The target is the Rep endonuclease domain of the replication-associated protein from beak and feather disease virus.

Target sequence: GSGCRRWCFTLNNPTDGEIEFVRSLGPDEFYYAIVGREKGEQGTPHLQGYFHFKNKKRLSALKKLLPRAHFERAKGSDADNEKYCSKEGDVILTLGIV

Starting minibinder sequence: MANPQDEDGYSRFTPEEWRLYWAMRKEMGIPPPPGFDPEEPPEDYDPALARQMLAQLRREAEEYRRRA

Structure prediction before any mutation:
Amino acid sequence: GSGCRRWCFTLNNPTDGEIEFVRSLGPDEFYYAIVGREKGEQGTPHLQGYFHFKNKKRLSALKKLLPRAHFERAKGSDADNEKYCSKEGDVILTLGIV
Amino acid sequence: MANPQDEDGYSRFTPEEWRLYWAMRKEMGIPPPPGFDPEEPPEDYDPALARQMLAQLRREAEEYRRRA
Repeated sequence: GSGCRRWCFTLNNPTDGEIEFVRSLGPDEFYYAIVGREKGEQGTPHLQGYFHFKNKKRLSALKKLLPRAHFERAKGSDADNEKYCSKEGDVILTLGIV
Repeated sequence: MANPQDEDGYSRFTPEEWRLYWAMRKEMGIPPPPGFDPEEPPEDYDPALARQMLAQLRREAEEYRRRA
């Protein structure tokens, strides 16, 4: 079928409004979700996120949720993406458990 | 089935666009997430979405360069 339950994303130069929106997400639609704030050495400030939805979502639904985010279907496991999205230690959203 | 007829499926690029996309992200300090290979593009394409995403990322990369 169409869509996918598991998505990773990057949101470059997030606004305060976008950060607040992400912080406000609740657990109803997700088996698991994690979003970290990152900038790395000499890198662009960004959000690095991973959403594991309860129901399949098409890319268009994701873009309605975070229009400026770059979404891709996730390839790593929940655990892989938890490690990746938390690597800089500034986690702004965690819903569910791995 | 391996049928990519889904209208709103996985966003896709040509191989050249895919390499450029990830090269710009790498320049901005954003490495590929787990399981992605900058040299292996997805098989199905949505050219309009790919152009939109590339244009957006190009603007972000230009802003990054000006701040350096």

All structures and outcomes here come from computation, and none was measured in an experiment.

Problem 1. Binder aspartate 8 lies against target Arg58 and hydrogen-bonds to Ser60, while binder methionine 53 grazes target His70, Phe71 and Glu72. What follows from changing aspartate 8 to serine and methionine 53 to glutamine?

Solution. Predicted affinity probably decreases, so the starting design remains the parent, the design on which substitutions are made. Gln53 hydrogen-bonds to the backbone of target Phe71, but Ser8 finds no lasting partner. Losing the aspartate's contacts may be the cost.

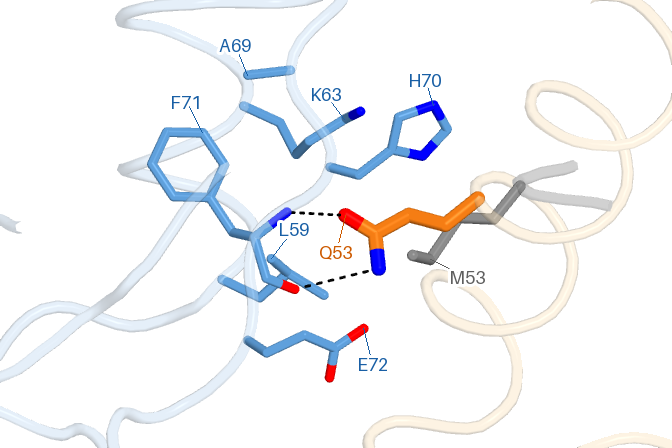
Methionine 53 (gray) to glutamine (orange), with target residues in blue, including Leu59, His70 and Phe71. Here and below, any dashes link polar atoms that lie close in one sampled model; only those that persist from model to model count as bonds in the text.

Problem 2. What does methionine 53 to glutamine do alone, replacing a second-helix residue that only brushes target His70, Phe71 and Glu72?

Solution. The prediction is essentially unchanged, and the parent stays. Gln53 again bonds to the target's Phe71 backbone, but the binder shifts and its loop loses contact with target Cys8, perhaps cancelling the gain.

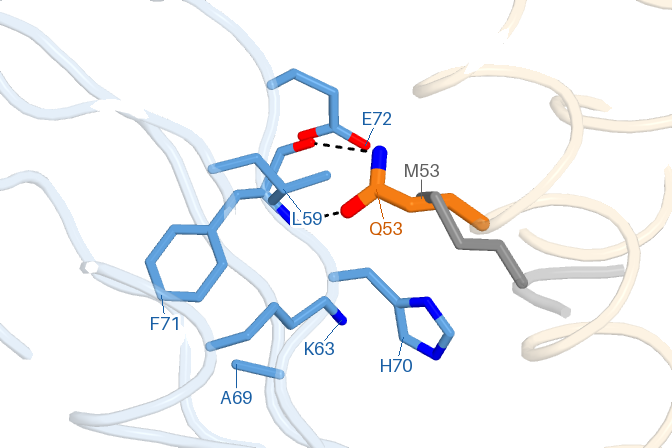
Methionine 53 to glutamine, beside target His70, Phe71 and Glu72.

Problem 3. Arginine 25, in the binder's first helix, hydrogen-bonds to target Thr10. What if arginine 25 to phenylalanine accompanies methionine 53 to glutamine?

Solution. Predicted affinity increases, and both substitutions are carried forward. Phe25 rests against target Thr10 and His70, while Gln53 makes its backbone bond. Since the glutamine alone was neutral, the aromatic ring's packing likely supplies the gain, at least in this pairing.

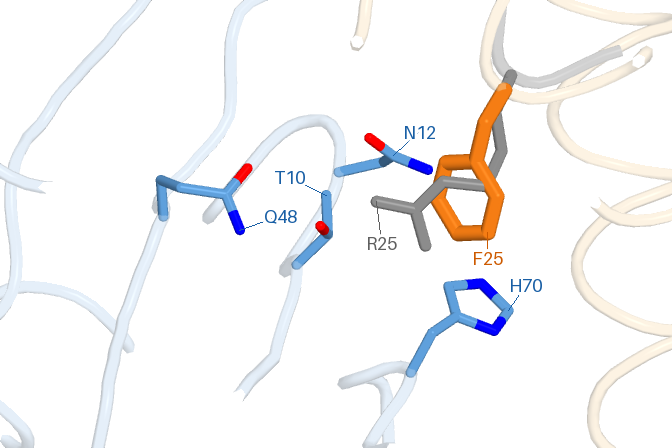
Arginine 25 to phenylalanine, near target Thr10, Asn12 and His70.

Problem 4. In the binder's central loop, proline 33 touches target Cys8 and Tyr84. Proline 34 meets target Asp80, Asn81 and Tyr84 and shares a backbone hydrogen bond with Gly76. How do proline 33 to isoleucine and proline 34 to asparagine fare?

Solution. The pair comes out behind in the prediction and is dropped. Ile33 reaches target Cys8, Phe9 and Glu72, and Asn34 bonds to target Asn81, but the Gly76 bond disappears. The rigid prolines may hold the loop in a shape that fits this surface.

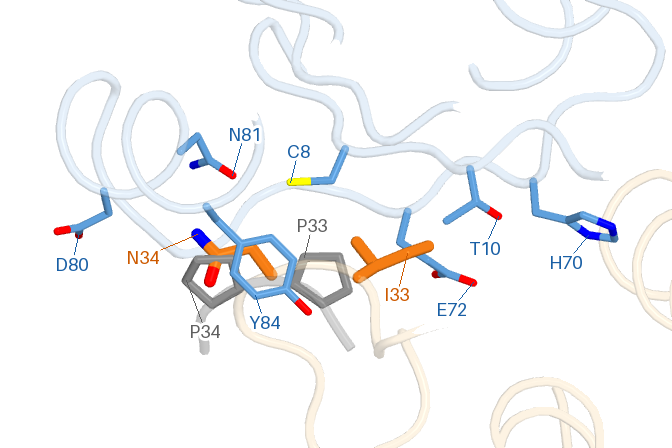
Proline 33 to isoleucine and proline 34 to asparagine, with target Cys8, Asn81 and Tyr84.

Problem 5. Near the binder's C-terminus, arginine 67 skims target Gly43, Thr44 and Pro45. What is the effect of arginine 67 to leucine?

Solution. The substitution is computed to be unfavorable, so arginine stays. Leu67 makes no consistent contact. A long polar side chain may suit this edge better, though such light contacts explain little.

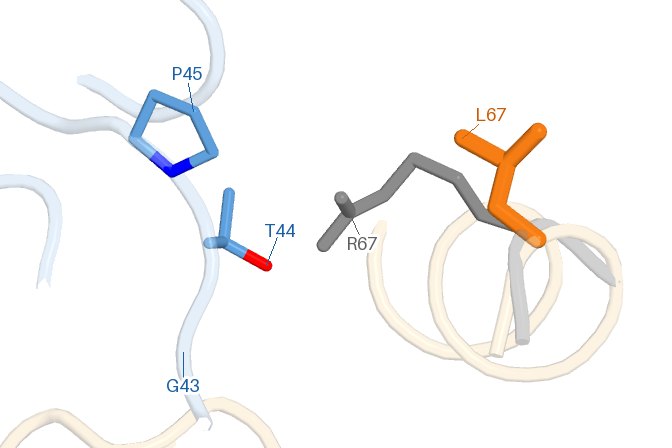
Arginine 67 to leucine, near target Gly43, Thr44 and Pro45.

Problem 6. Binder proline 31 leans on target Tyr84 and hydrogen-bonds to it through the loop backbone. Does proline 31 to aspartate matter?

Solution. By the model, this design is more likely to bind, and it becomes the parent. Asp31 keeps the backbone bond, gives up the packing and adds no partner, so the contacts do not account for the gain.

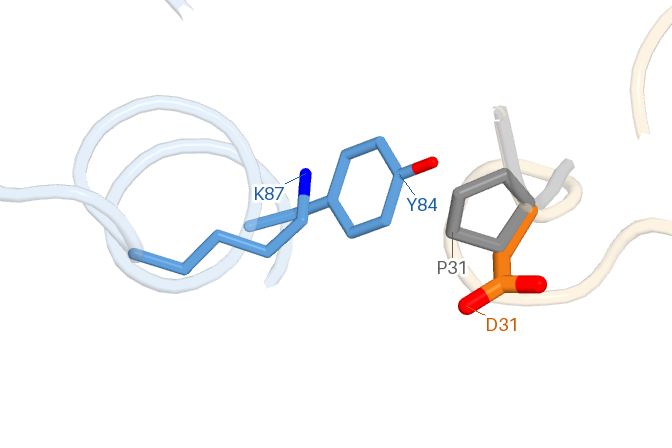
Proline 31 to aspartate, with target Tyr84 and Lys87.

Problem 7. Tyrosine 64, in the binder's second helix, covers target Gly43 and hydrogen-bonds to the Gln42 backbone. What happens with tyrosine 64 to phenylalanine?

Solution. Predicted affinity holds about level, and tyrosine is retained. Phe64 lies along target Gln42, Gly43 and Thr44, suggesting that the ring can serve this loop without its hydroxyl.

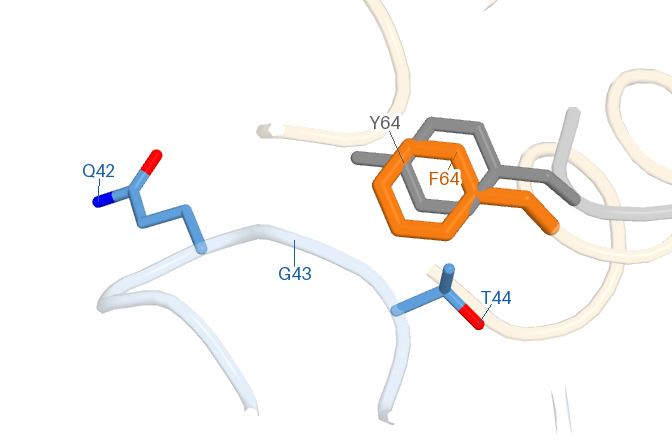
Tyrosine 64 to phenylalanine, beside target Gln42, Gly43 and Thr44.

Problem 8. Binder phenylalanine 25 contacts target Thr10 and His70, and in this parent arginine 67 hydrogen-bonds to target Asn13. What comes of phenylalanine 25 to leucine with arginine 67 to threonine?

Solution. Predicted affinity decreases sharply, and neither is kept. Both new side chains lack stable contact with the target. Leucine seems unable to fill the ring's place, although round 5 suggests that removing the arginine could also contribute.

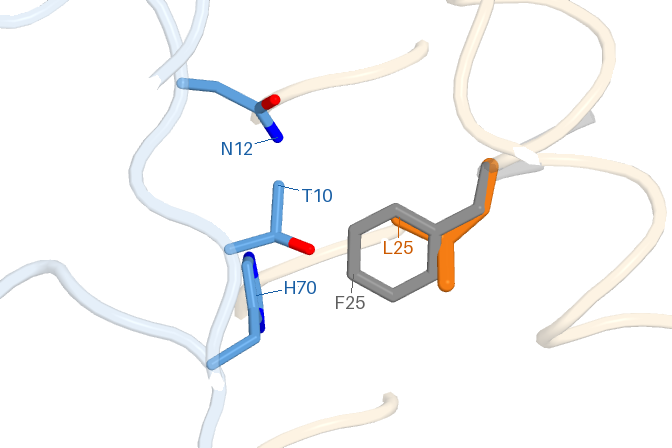
Phenylalanine 25 to leucine, near target Thr10, Asn12 and His70.

Problem 9. In the binder's loop, phenylalanine 36 touches target Cys8, Glu72 and Lys75, and tyrosine 45 hydrogen-bonds to that same glutamate. How does the design respond to phenylalanine 36 to isoleucine and tyrosine 45 to glutamate?

Solution. It comes out ahead in the prediction and is the new parent. Ile36 makes only light contact, while Glu45 settles against target Leu59 despite the like charge of Glu72 nearby. Binder Asp44 gains a backbone hydrogen bond with target Arg73. The loop may seat better overall, but neither substitution can be credited alone.

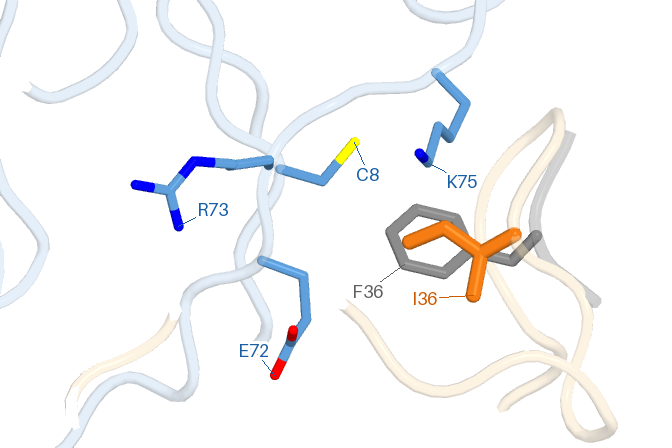
Phenylalanine 36 to isoleucine, with target Cys8, Glu72, Arg73 and Lys75.

Problem 10. Binder glycine 35 just reaches target Lys75. What does glycine 35 to tryptophan bring?

Solution. The variant is inferior by the score and is set aside. Trp35 spreads over target Cys8, Ala74, Lys75, Gly76 and Asn81, yet binder Pro33 leaves target Cys8 and Pro34 loses its bond to target Gly76. The added bulk, or the loss of glycine's backbone freedom, probably distorts the loop.

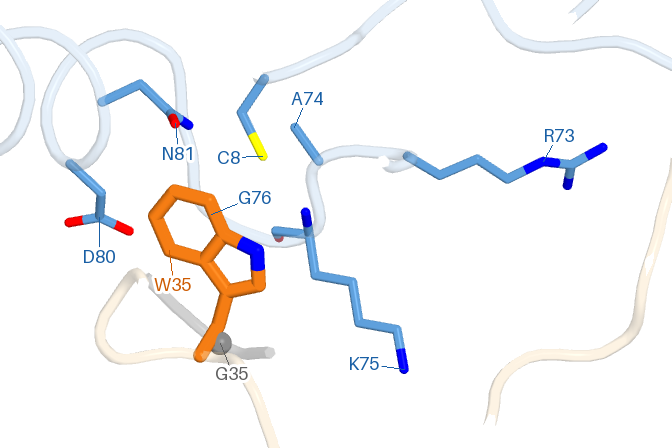
Glycine 35 to tryptophan, among target Cys8, Lys75, Gly76 and Asn81.

Problem 11. Binder phenylalanine 25 sits on target Thr10 and His70, and binder tyrosine 64 on the target loop from Gln42 to Thr44. What results from phenylalanine 25 to arginine plus tyrosine 64 to alanine?

Solution. The model finds this design far less likely to bind, and the parent stands. Arg25 bonds to target Thr10 and forms a salt bridge with Glu72, while Ala64 falls out of contact. The new polar links apparently cannot make up for two missing rings, whose separate shares are unknown.

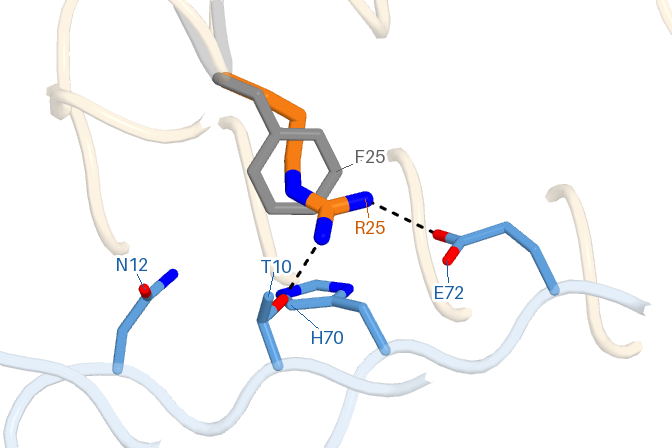
Phenylalanine 25 to arginine, near target Thr10, His70 and Glu72.

Problem 12. Two residues of the binder's second helix press on target His70: glutamine 56, which hydrogen-bonds to the target's Arg68 backbone, and glutamate 60, which bonds to target Asn12 and His70. What about glutamine 56 to valine and glutamate 60 to alanine?

Solution. Together they are computed to be strongly unfavorable and are discarded. Val56 still touches target His70 and Ala60 grazes Asn12, but neither side chain can hydrogen-bond. This patch appears to need polar partners.

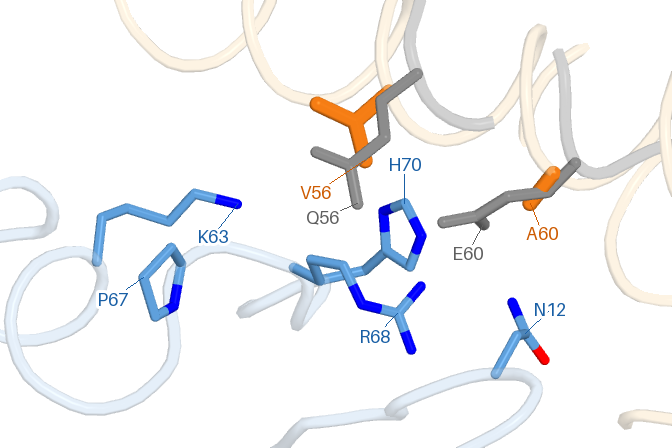
Glutamine 56 to valine and glutamate 60 to alanine, with target Asn12, Arg68 and His70.

Problem 13. Binder leucine 49 rests on target Leu59 and Ser60, and glutamine 53 now hydrogen-bonds to target Lys63 and His70. Where do leucine 49 to aspartate and glutamine 53 to isoleucine lead?

Solution. Predicted affinity decreases slightly, leaving the parent in place. Asp49 holds only target Leu59, and Ile53 brushes target Leu59 and His70. Lost hydrogen bonds, or a charge beside a hydrophobic residue, could explain the small cost.

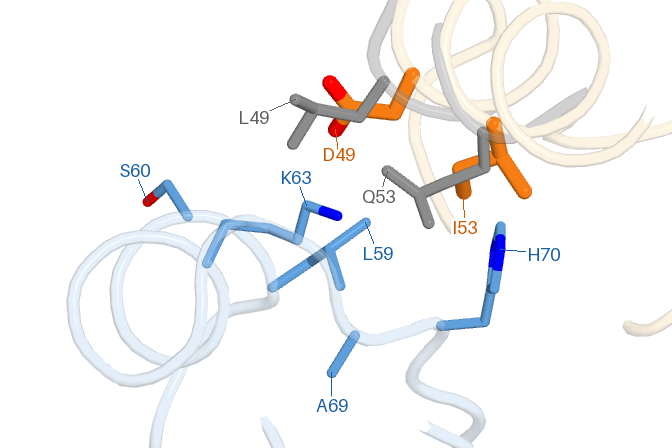
Leucine 49 to aspartate and glutamine 53 to isoleucine, near target Leu59, Ser60, Lys63 and His70.

Problem 14. Alanine 50, in the binder's second helix, has no regular partner on the target. How does alanine 50 to methionine compare?

Solution. It is superior by the score and is adopted. Met50 reaches target Leu59, and binder Glu45 gains contact with target Trp7. The longer nonpolar side chain plausibly covers hydrophobic surface beyond alanine's reach.

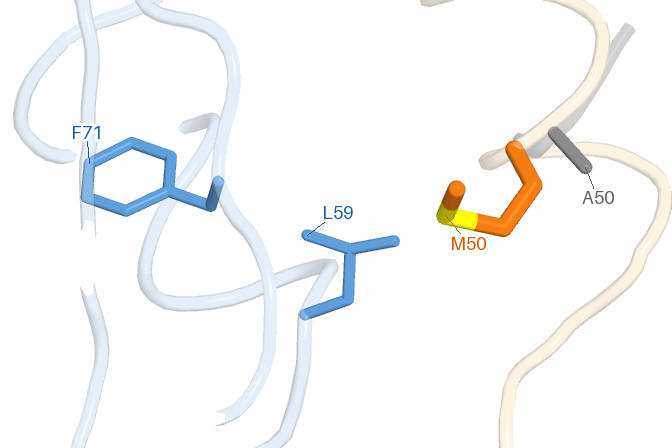
Alanine 50 to methionine, with target Leu59 and Phe71.

Problem 15. Tyrosine 21, in the binder's first helix, lies against target Glu72 and hydrogen-bonds to it. What does tyrosine 21 to leucine change?

Solution. The two designs come out about even in the prediction, so tyrosine stays. Leu21 scarcely meets target Glu72, which suggests that the tyrosine's bond contributes little.

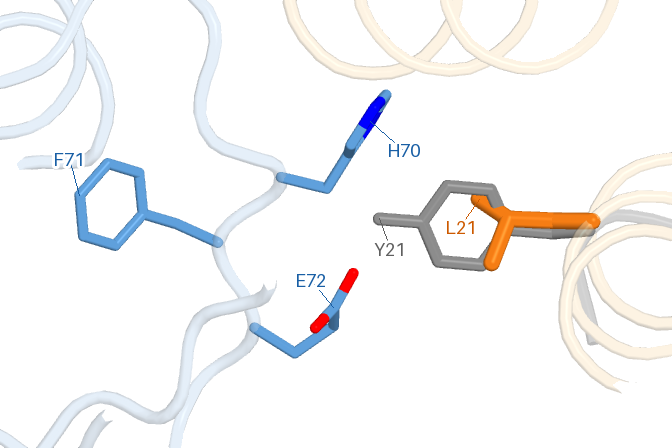
Tyrosine 21 to leucine, beside target His70, Phe71 and Glu72.

The best design is that of round 14, far ahead of the start in the prediction. It carries arginine 25 to phenylalanine, proline 31 to aspartate, phenylalanine 36 to isoleucine, tyrosine 45 to glutamate, alanine 50 to methionine and methionine 53 to glutamine.

Final sequence: MANPQDEDGYSRFTPEEWRLYWAMFKEMGIDPPPGIDPEEPPEDEDPALMRQQLAQLRREAEEYRRRA

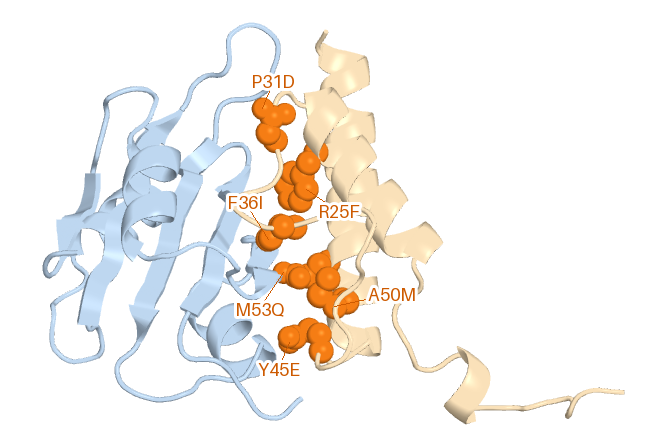
The final complex, with the target pale blue, the binder pale orange and side chains that differ from the start as orange spheres.

The predictions favor a binder that surrounds target His70 with both aromatic and polar groups: phenylalanine at binder position 25, which also covers target Thr10, and hydrogen-bonding side chains at 56 and 60, which reach the target's Arg68 backbone and Asn12. They also favor a long nonpolar residue at 50 against target Leu59. At binder position 64, either tyrosine or phenylalanine suits the target loop around Gly43, while position 21 tolerates leucine.

In the binder's loop, the model prefers Asp31, the pairing of Ile36 with Glu45, and an intact stretch of Pro33, Pro34 and Gly35 beside target Cys8, Gly76 and Tyr84. It argues against bulk at 35, replacing both prolines, removing the rings at 25 and 64 together, making 56 and 60 both nonpolar, and exchanging Arg67 for leucine.